Biochemist: A lysine stands out on a helix of our target, a Flavobacteriaceae 8-oxo-dGTP diphosphatase, beside a patch of leucines. The binder is a nanobody, numbered sequentially along its chain.

Target sequence: MINVVCGIIYKGDRIFIARRKAGKSMAGKWEFPGGKVERGESEEMALKRELLEELGMLVTVKNKLGSNVHAYKDFKINLVAYKCDFVNASFKLTDHDRFEWVTPKELLNYDLTAADIPLVELFV

Starting nanobody: QVQLQESGGGSVQAGGSLRLSCVASGSGATILSTDWYRQAPGKQRELVAGITSGGDTNYGDFVKGRFTISRDNAKNTVYLQMDSLKPEDTAVYYCAAVYEFPGEPLKQYWGHGTQVTVSS

Folding the sequences together gives this model.
């Protein structure tokens, strides 16, 4: 089972989502950004690192909101969500081709990855 | 060139206090945040405290009010005041900062670490 973190990133009352670019798994799907927890780092450290690497984004990582185990055909992920406050970003995207700041009400209008859909319950 | 230098580590008895300092240098850059992390042998590196340029602070759950992060802009220094130290606080403490250079993506930089040892 692979440990993955993601950020529920607030700027005011809006939440950040990003669309996966062509050539990546689940291209065209929207997600709460994050990534794998690497050996020797905490979940919060991994999340901060991944957001800097993927988006050029600085956040303050706040509290854990919960987790969801999601099964794919050949493996499972433990997806852990953290509340984050947006601080700054260069928005230099490596894995995404679009992003939006949306209200929680608007989230279900987006084609979110299957793993991320259950996370909406943790903060809506 | 960006450099972060930690100081103030050392040995102390349980219940004692230490103040760590992180002095940042680098021309042409703005510091957006400074964090303290720690790593004990065989443990994951974990967040202790962070402070943004706007003054917002955050703390790891284990801190429970014992540590205070602060910033002195005139000295370009971030402090970690550690009170009521416990043997479990024994670790190497690292300073990390996120810098903004004009026209470049945000980057995180790390210091070399300073050892804190708390004896019972």
């Amino acid at each position: 089972m692979i440990n993955v973190v993601c950020g529920i990133i607030y700027k005011g009352d809006r939440i950040f989502i990003a669309r996966r670019k062509a050539g990546k798994s689940m291209a065209g799907k929207w997600e709460f950004p994050g990534g794998k927890v690497e050996r020797g780092e905490s979940e919060e450290m991994a999340l901060k690192r991944e957001l800097l690497e993927e988006l050029g984004m600085l956040v303050t990582v706040k509290n854990k909101l919960g987790s969801n185990v999601h099964a794919y055909k050949d493996f499972k992920i433990n997806l852990v969500a953290y509340k984050c406050d947006f601080v700054n970003a260069s928005f230099k995207l490596t894995d995404h081709d679009r992003f939006e700041w949306v209200t929680p009400k608007e989230l279900l209008n987006y084609d979110l990855t299957a793993a991320d859909i259950p996370l909406v319950e943790l903060f809506v | 060139q960006v450099q972060l230098q930690e100081s103030g580590g050392g040995s102390v008895q349980a219940g004692g206090s230490l103040r760590l300092s992180c002095v940042a240098s680098g021309s042409g850059a703005t510091i957006l945040s400074t964090d303290w992390y720690r790593q004990a042998p065989g443990k994951q590196r974990e967040l202790v405290a962070g402070i943004t340029s706007g003054g917002d602070t955050n703390y790891g759950d284990f801190v429970k009010g014992r540590f205070t992060i602060s910033r002195d802009n005139a000295k370009n220094t971030v402090y970690l005041q550690m009170d009521s130290l416990k043997p479990e606080d024994t670790a190497v403490y690292y300073c990390a900062a996120v810098y903004e250079f004009p026209g470049e993506p945000l980057k995180q930089y790390w210091g070399h670490g300073t050892q804190v040892t708390v004896s019972s």

How do they meet?

Structural biologist: All structures and outcomes here come from prediction, with nothing measured at the bench. That lysine, target K48, forms a salt bridge with binder D35. Binder L32, S33 and V98 gather around target L58, while framework residues Y37, R45 and W110 cover target M45. Each trial modifies the best design so far, the parent.

Biochemist: What does L32Y/D35Y/T52L do, in CDR1 and CDR2?

Structural biologist: The modelled interface deteriorates, and no reliable pose emerges. In the parent, L32 rests on target L58 and N88, and T52 on target V87. Extra bulk may crowd these spots, and tyrosine cannot replace the charge of D35.

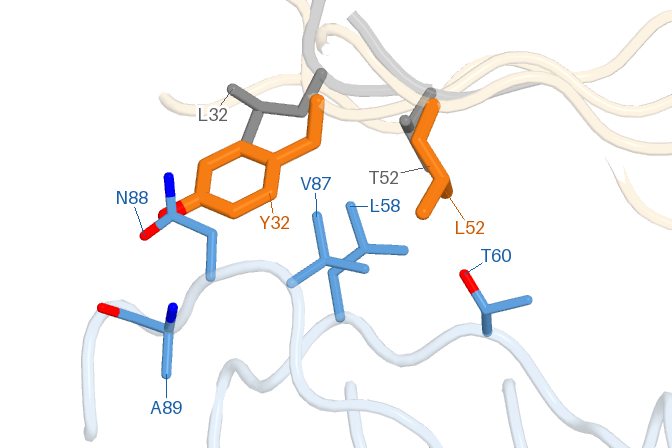
L32Y and T52L overlaid on the parent's pose near target L58, V87 and N88, with old side chains gray, new ones orange and target residues blue. Here and below, any dashes link polar atoms that lie close in one sampled model; the description keeps to bonds found in a majority of the models.

Biochemist: And S33T/P105L, in CDR1 and CDR3?

Structural biologist: That pair is computed to be strongly unfavorable. S33 normally lies against target L58 and P105 against target K92, but the variant has no dependable placement. Threonine adds a branch and leucine removes proline's backbone restraint, so either could disturb its loop.

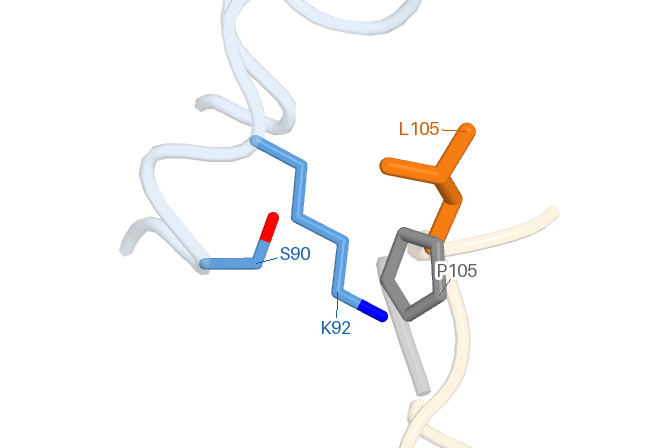
P105L with target S90 and K92.

Biochemist: What about V98Y/E104G/P105R, all in CDR3?

Structural biologist: The modelled interface is essentially unchanged, so the parent stays. Y98 keeps valine's contacts with target L52 and L58 and also reaches K48. Binder T57 and E100 gain hydrogen bonds to target K62 and N88, while R105 leaves target K92 and T52 leaves target V87. Gains and losses may cancel.

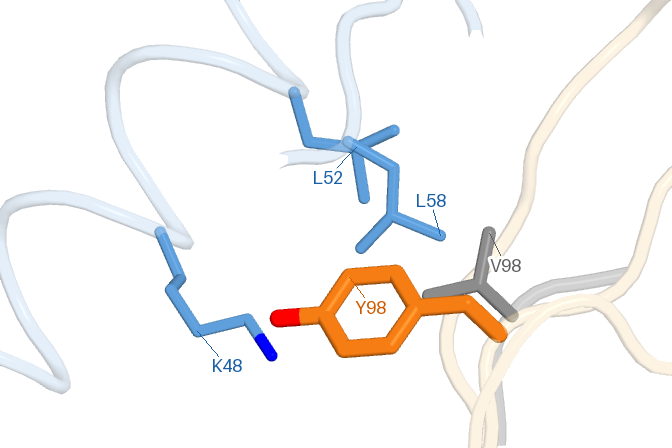
V98Y with target K48, L52 and L58.

Biochemist: How does N58Y/V98N fare?

Structural biologist: The modelled interface deteriorates sharply, leaving the pose uncertain. Asparagine at 98 would put a polar amide against target L52 and L58, a poor chemical match. Tyrosine may also be too large where N58, in CDR2, meets target T60.

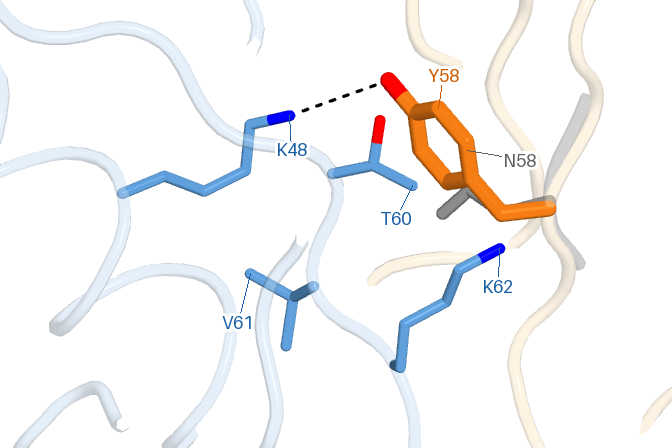
N58Y with target T60, V61 and K62.

Biochemist: And Y99F/E100K, in CDR3?

Structural biologist: The modelled interface improves, and this becomes the parent. The contacts explain little: position 99 has no consistent partner before or after, and position 100 only grazes target N88. Binder L106 gains a contact with target G56, so the loop may settle differently.

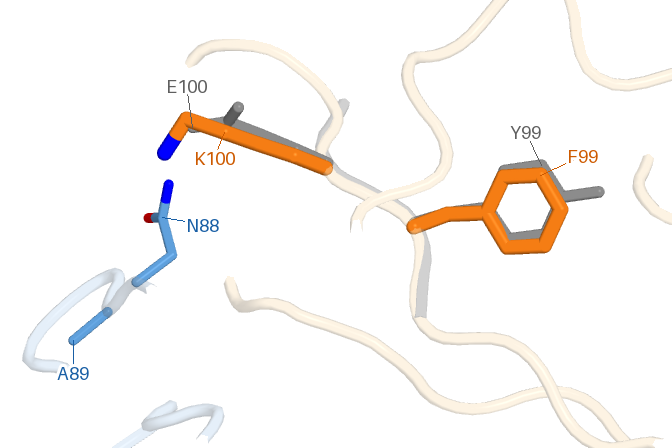
E100K and Y99F with target N88 and A89.

Biochemist: What happens with S33T/Q108L?

Structural biologist: It is computed to be very unfavorable. T33 still meets target L58, and L108, in CDR3, still meets target L52. The losses lie elsewhere: V98 leaves target L52, and L106 leaves target G56 and N88. The branched replacements may nudge their neighbors out of place.

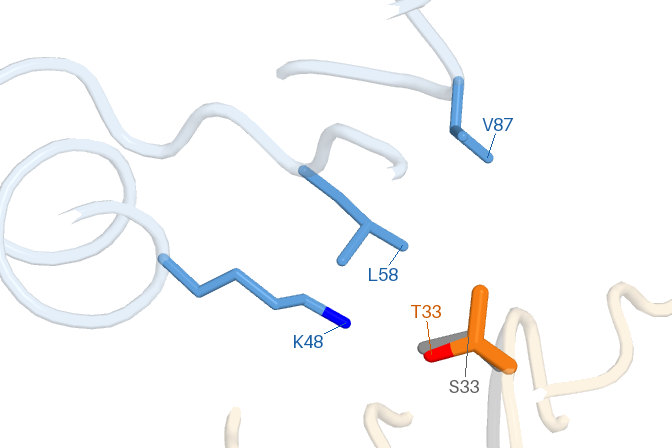
S33T with target K48, L58 and V87.

Biochemist: What about E104G/P105R/Q108M?

Structural biologist: Here the modelled interface improves, and all three are carried forward. M108 keeps glutamine's contact with target L52 and adds K48, plausibly because a flexible nonpolar chain suits both leucine and the hydrocarbon stem of lysine. Binder K100 gains a hydrogen bond to target N88. G104 only brushes target S90, R105 has no stable partner, and S33 and L106 loosen from target L58 and G56, respectively. Methionine is an appealing explanation, but it is not tested alone.

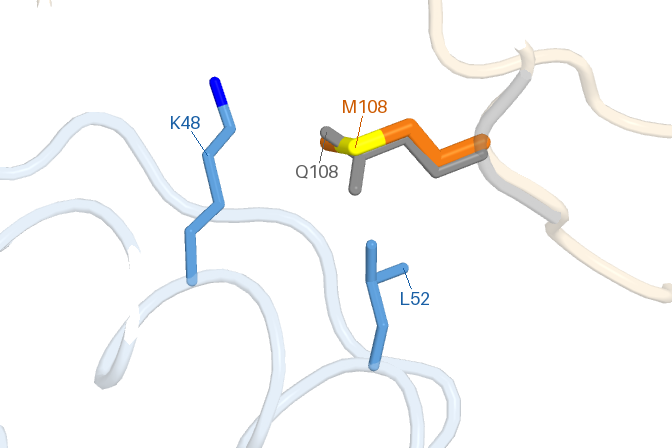
Q108M with target K48 and L52.

Biochemist: How does S33P/V98A/L106F do?

Structural biologist: A large deterioration follows, with no trustworthy pose in the model. Alanine would cover less of target L52 and L58 than V98 does. Phenylalanine changes the shape of L106, which spans those leucines plus target N88 and A89, and proline may distort CDR1.

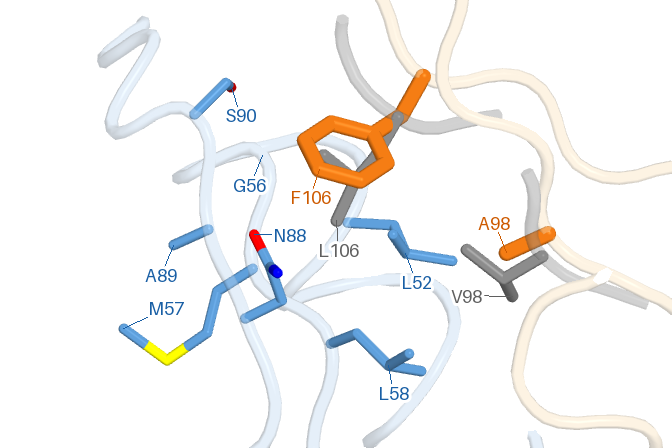
L106F and V98A overlaid on the parent's pose near target L52, L58, N88 and A89.

Biochemist: And L32G/G104N/R105G?

Structural biologist: This set is computed to be highly unfavorable, and the binder finds no clear position. Glycine removes the side chain that lies on target L58 and N88. Positions 104 and 105 contribute little contact, so I suspect L32G, though new glycines could loosen either loop.

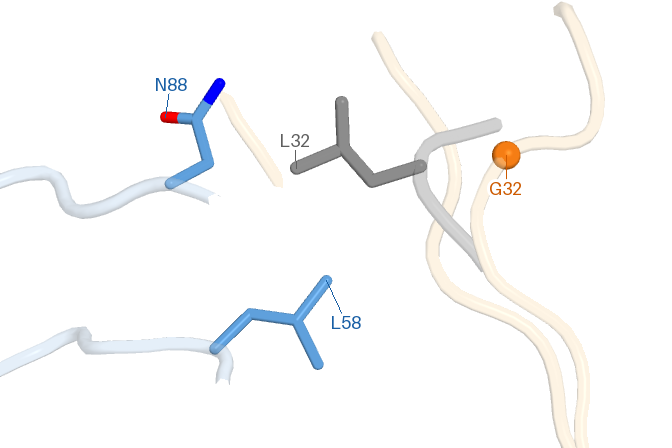
L32G overlaid on the parent's pose near target L58 and N88.

Biochemist: What comes of D35S/G104M?

Structural biologist: The modelled interface deteriorates, and the nanobody adopts another pose. The salt bridge to target K48 is gone. S35 instead skims target L108 and N109, and M104 skims target V124. That suggests the charge pair helps locate the binder, though methionine may contribute to the move.

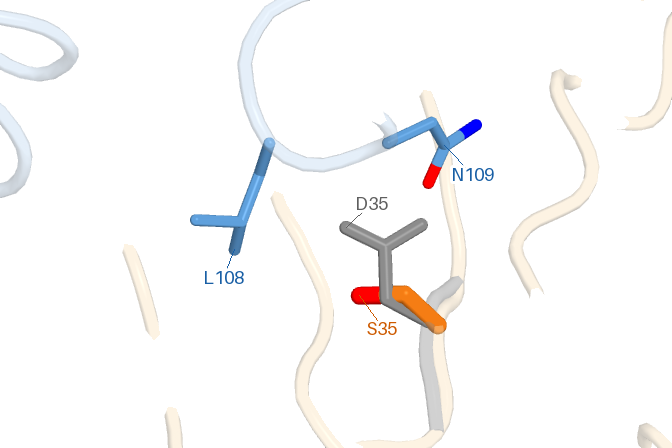
D35S near target L108 and N109, with the parent overlaid on the new pose.

Biochemist: What about L32V/S33T/G104A?

Structural biologist: Those are computed to be strongly unfavorable, without a convincing pose. The changes look conservative, but valine has less reach than L32 toward target L58 and N88. Valine and threonine also both branch next to the backbone, which may strain CDR1, and alanine restricts CDR3 more than glycine does.

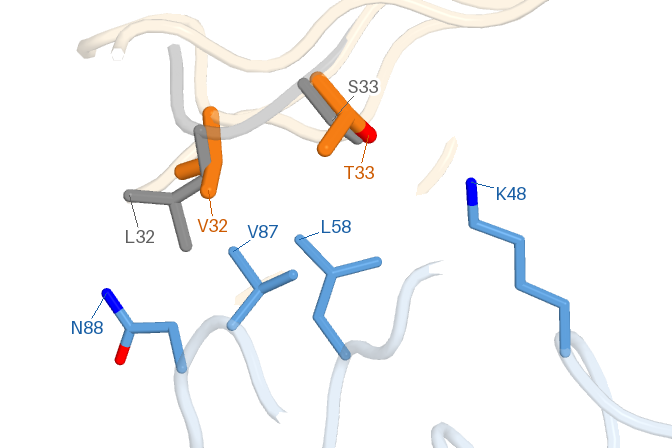
L32V and S33T with target K48, L58, V87 and N88.

Biochemist: And S33E/L106F/M108R?

Structural biologist: The modelled interface deteriorates greatly. E33 does form a salt bridge with target K48, and F106 adds target S90 to its contacts. But R108 brings a positive charge close to that same lysine, and both L32 and K100 lose their hold on target N88. Repulsion and those losses may outweigh the new contacts.

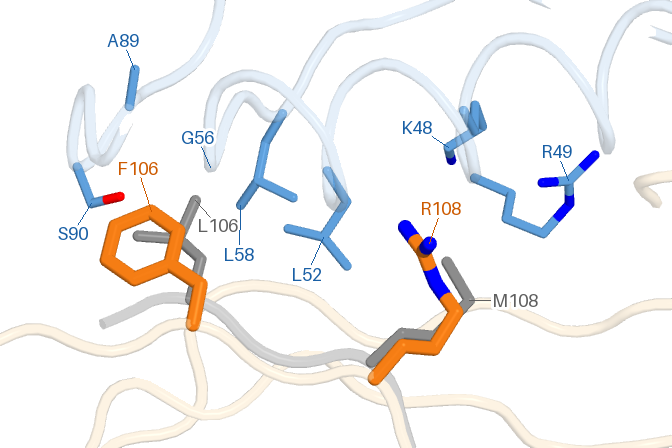
L106F and M108R with target K48, L52, L58 and S90.

Biochemist: How does D35L/T52E/N58K fare?

Structural biologist: It is computed to be very unfavorable, and the pose is unresolved. Leucine cannot pair with the charge of target K48. The other substitutions put long, charged chains near target T60 and V87, a surface that probably suits compact neutral ones.

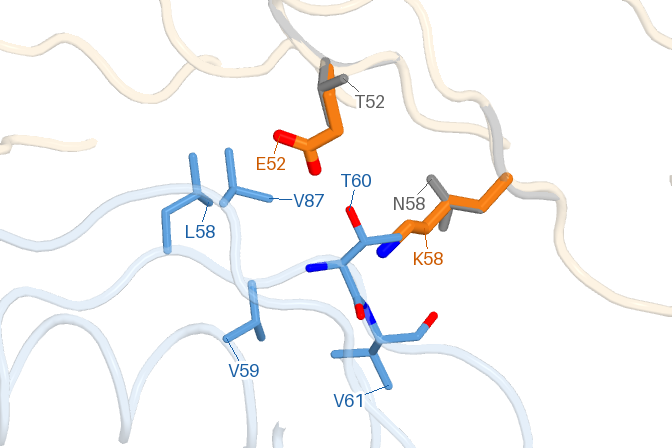
N58K and T52E overlaid on the parent's pose near target T60 and V87.

Biochemist: What does N58S/K100D do?

Structural biologist: The modelled interface deteriorates steeply, with no reliable pose. Serine offers target T60 less surface than asparagine does, and aspartate may be too short to replace the hydrogen bond from K100 to target N88.

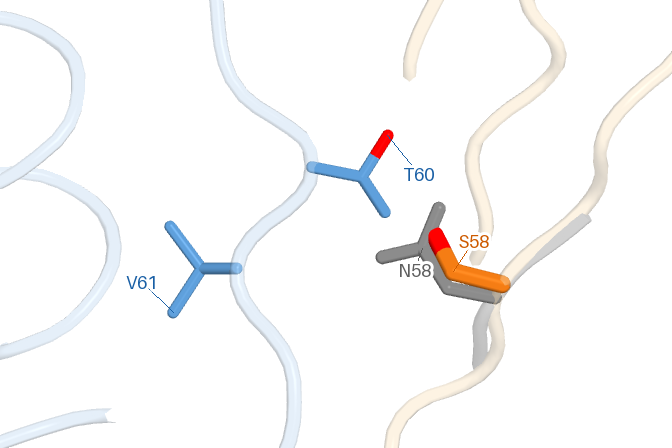
N58S with target T60 and V61.

Biochemist: And K100E/G104E/L106F?

Structural biologist: That combination is computed to be highly unfavorable, again without a settled placement. It restores two starting glutamates, giving up the lysine that bonds to target N88, and enlarges L106 beside target L52 and L58. Since the starting design docks with both glutamates, their presence alone is an incomplete explanation.

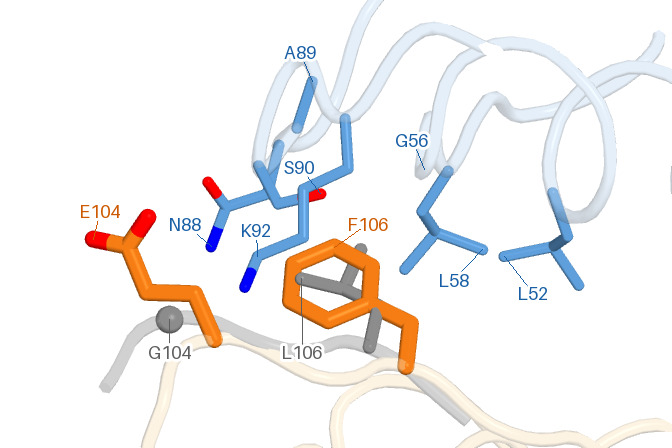
L106F and G104E with target L52, L58, N88 and S90.

Biochemist: What about D35Y/T52I/R105M?

Structural biologist: The modelled interface deteriorates severely, and no pose is dependable. In the parent, T52 only brushes target T60 and V87, and R105 has no steady partner. Losing the salt bridge from D35 to target K48 is therefore the likeliest cause.

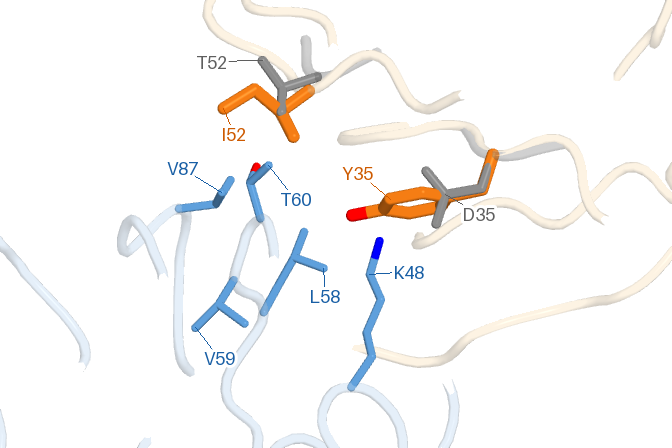
T52I and D35Y overlaid on the parent's pose near target K48, T60 and V87.

Biochemist: How does T34V/N58V/V98Y do?

Structural biologist: It is computed to be favorable and becomes the parent. V58 keeps the contact with target T60, whose methyl group may suit a compact nonpolar neighbor. Y98 stays on target L58 and trades L52 for K48, where a ring can lie along the lysine's stem. Position 34, in CDR1, has no steady contact either way. Binder Q44 and R45 lose contacts with target G40, and L106 leaves target L52. V98Y also appears in an earlier neutral trial, so the credit belongs to the combination.

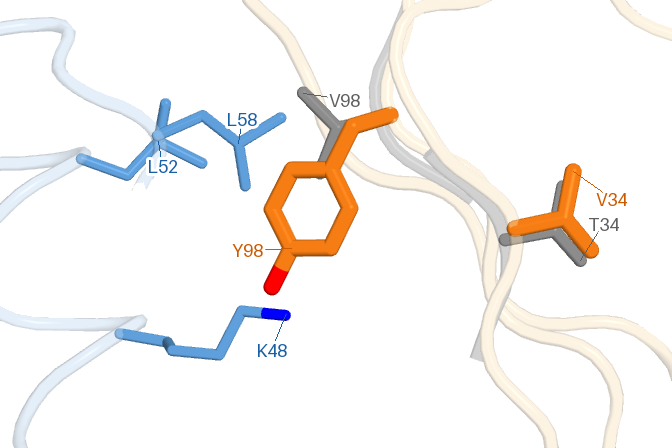
V98Y and T34V with target K48, L52 and L58.

Biochemist: And V58L/Y98R/L106R?

Structural biologist: A large deterioration of the modelled interface results, with no credible pose. R98 would bring a positive charge toward target K48, and R106 would replace leucine's packing on target N88, A89 and S90 with another charge. Leucine at 58 may also fit target T60 less well than valine.

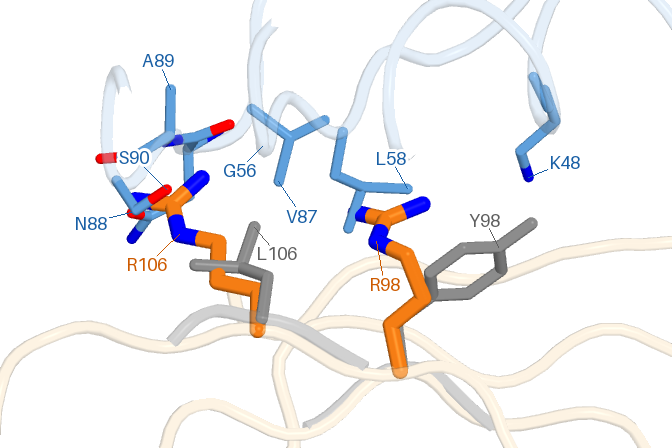
L106R and Y98R overlaid on the parent's pose near target K48, L58, N88 and A89.

Biochemist: Which design comes out best overall?

Structural biologist: The one carrying T34V/N58V/V98Y/Y99F/E100K/E104G/P105R/Q108M. Its modelled interface is confident and greatly improved over the start.

Final nanobody: QVQLQESGGGSVQAGGSLRLSCVASGSGATILSVDWYRQAPGKQRELVAGITSGGDTVYGDFVKGRFTISRDNAKNTVYLQMDSLKPEDTAVYYCAAYFKFPGGRLKMYWGHGTQVTVSS

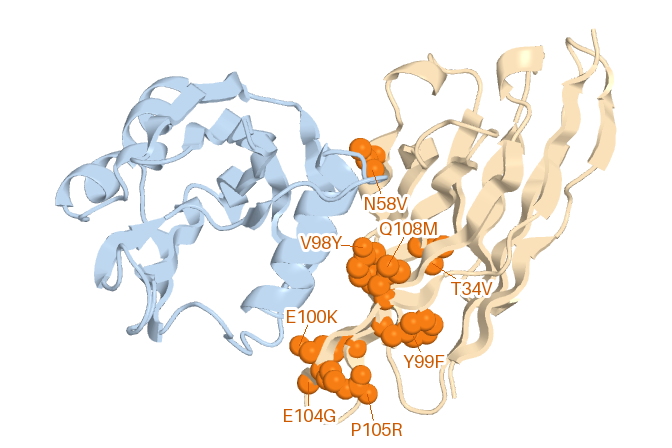
The final complex, with the target pale blue, the binder pale orange and side chains that differ from the start as orange spheres.

Biochemist: So what does this target want from a binder?

Structural biologist: The predictions favor an aspartate at binder position 35 to pair with target K48, even though target E44 is nearby. They favor leucine at 32 against target L58 and N88, and at 106 against target N88, A89 and S90. Position 98 suits tyrosine or valine over target L58, position 58 a compact valine on target T60, and position 100 a lysine bonding to target N88. T52 stays on target V87. Methionine at 108 accompanies an improvement, though it is not a firm contact in the final model. In the framework, Y37, L47, R45 and W110 cover target E44 and M45, and Q44 bonds to the backbone of target E41, but none of these is varied.

The predictions disfavor removing D35, placing arginine near target K48, shrinking residue 98, and replacing L32, S33 or L106. Because the substitutions always come in groups, each preference is an inference from the pattern across trials.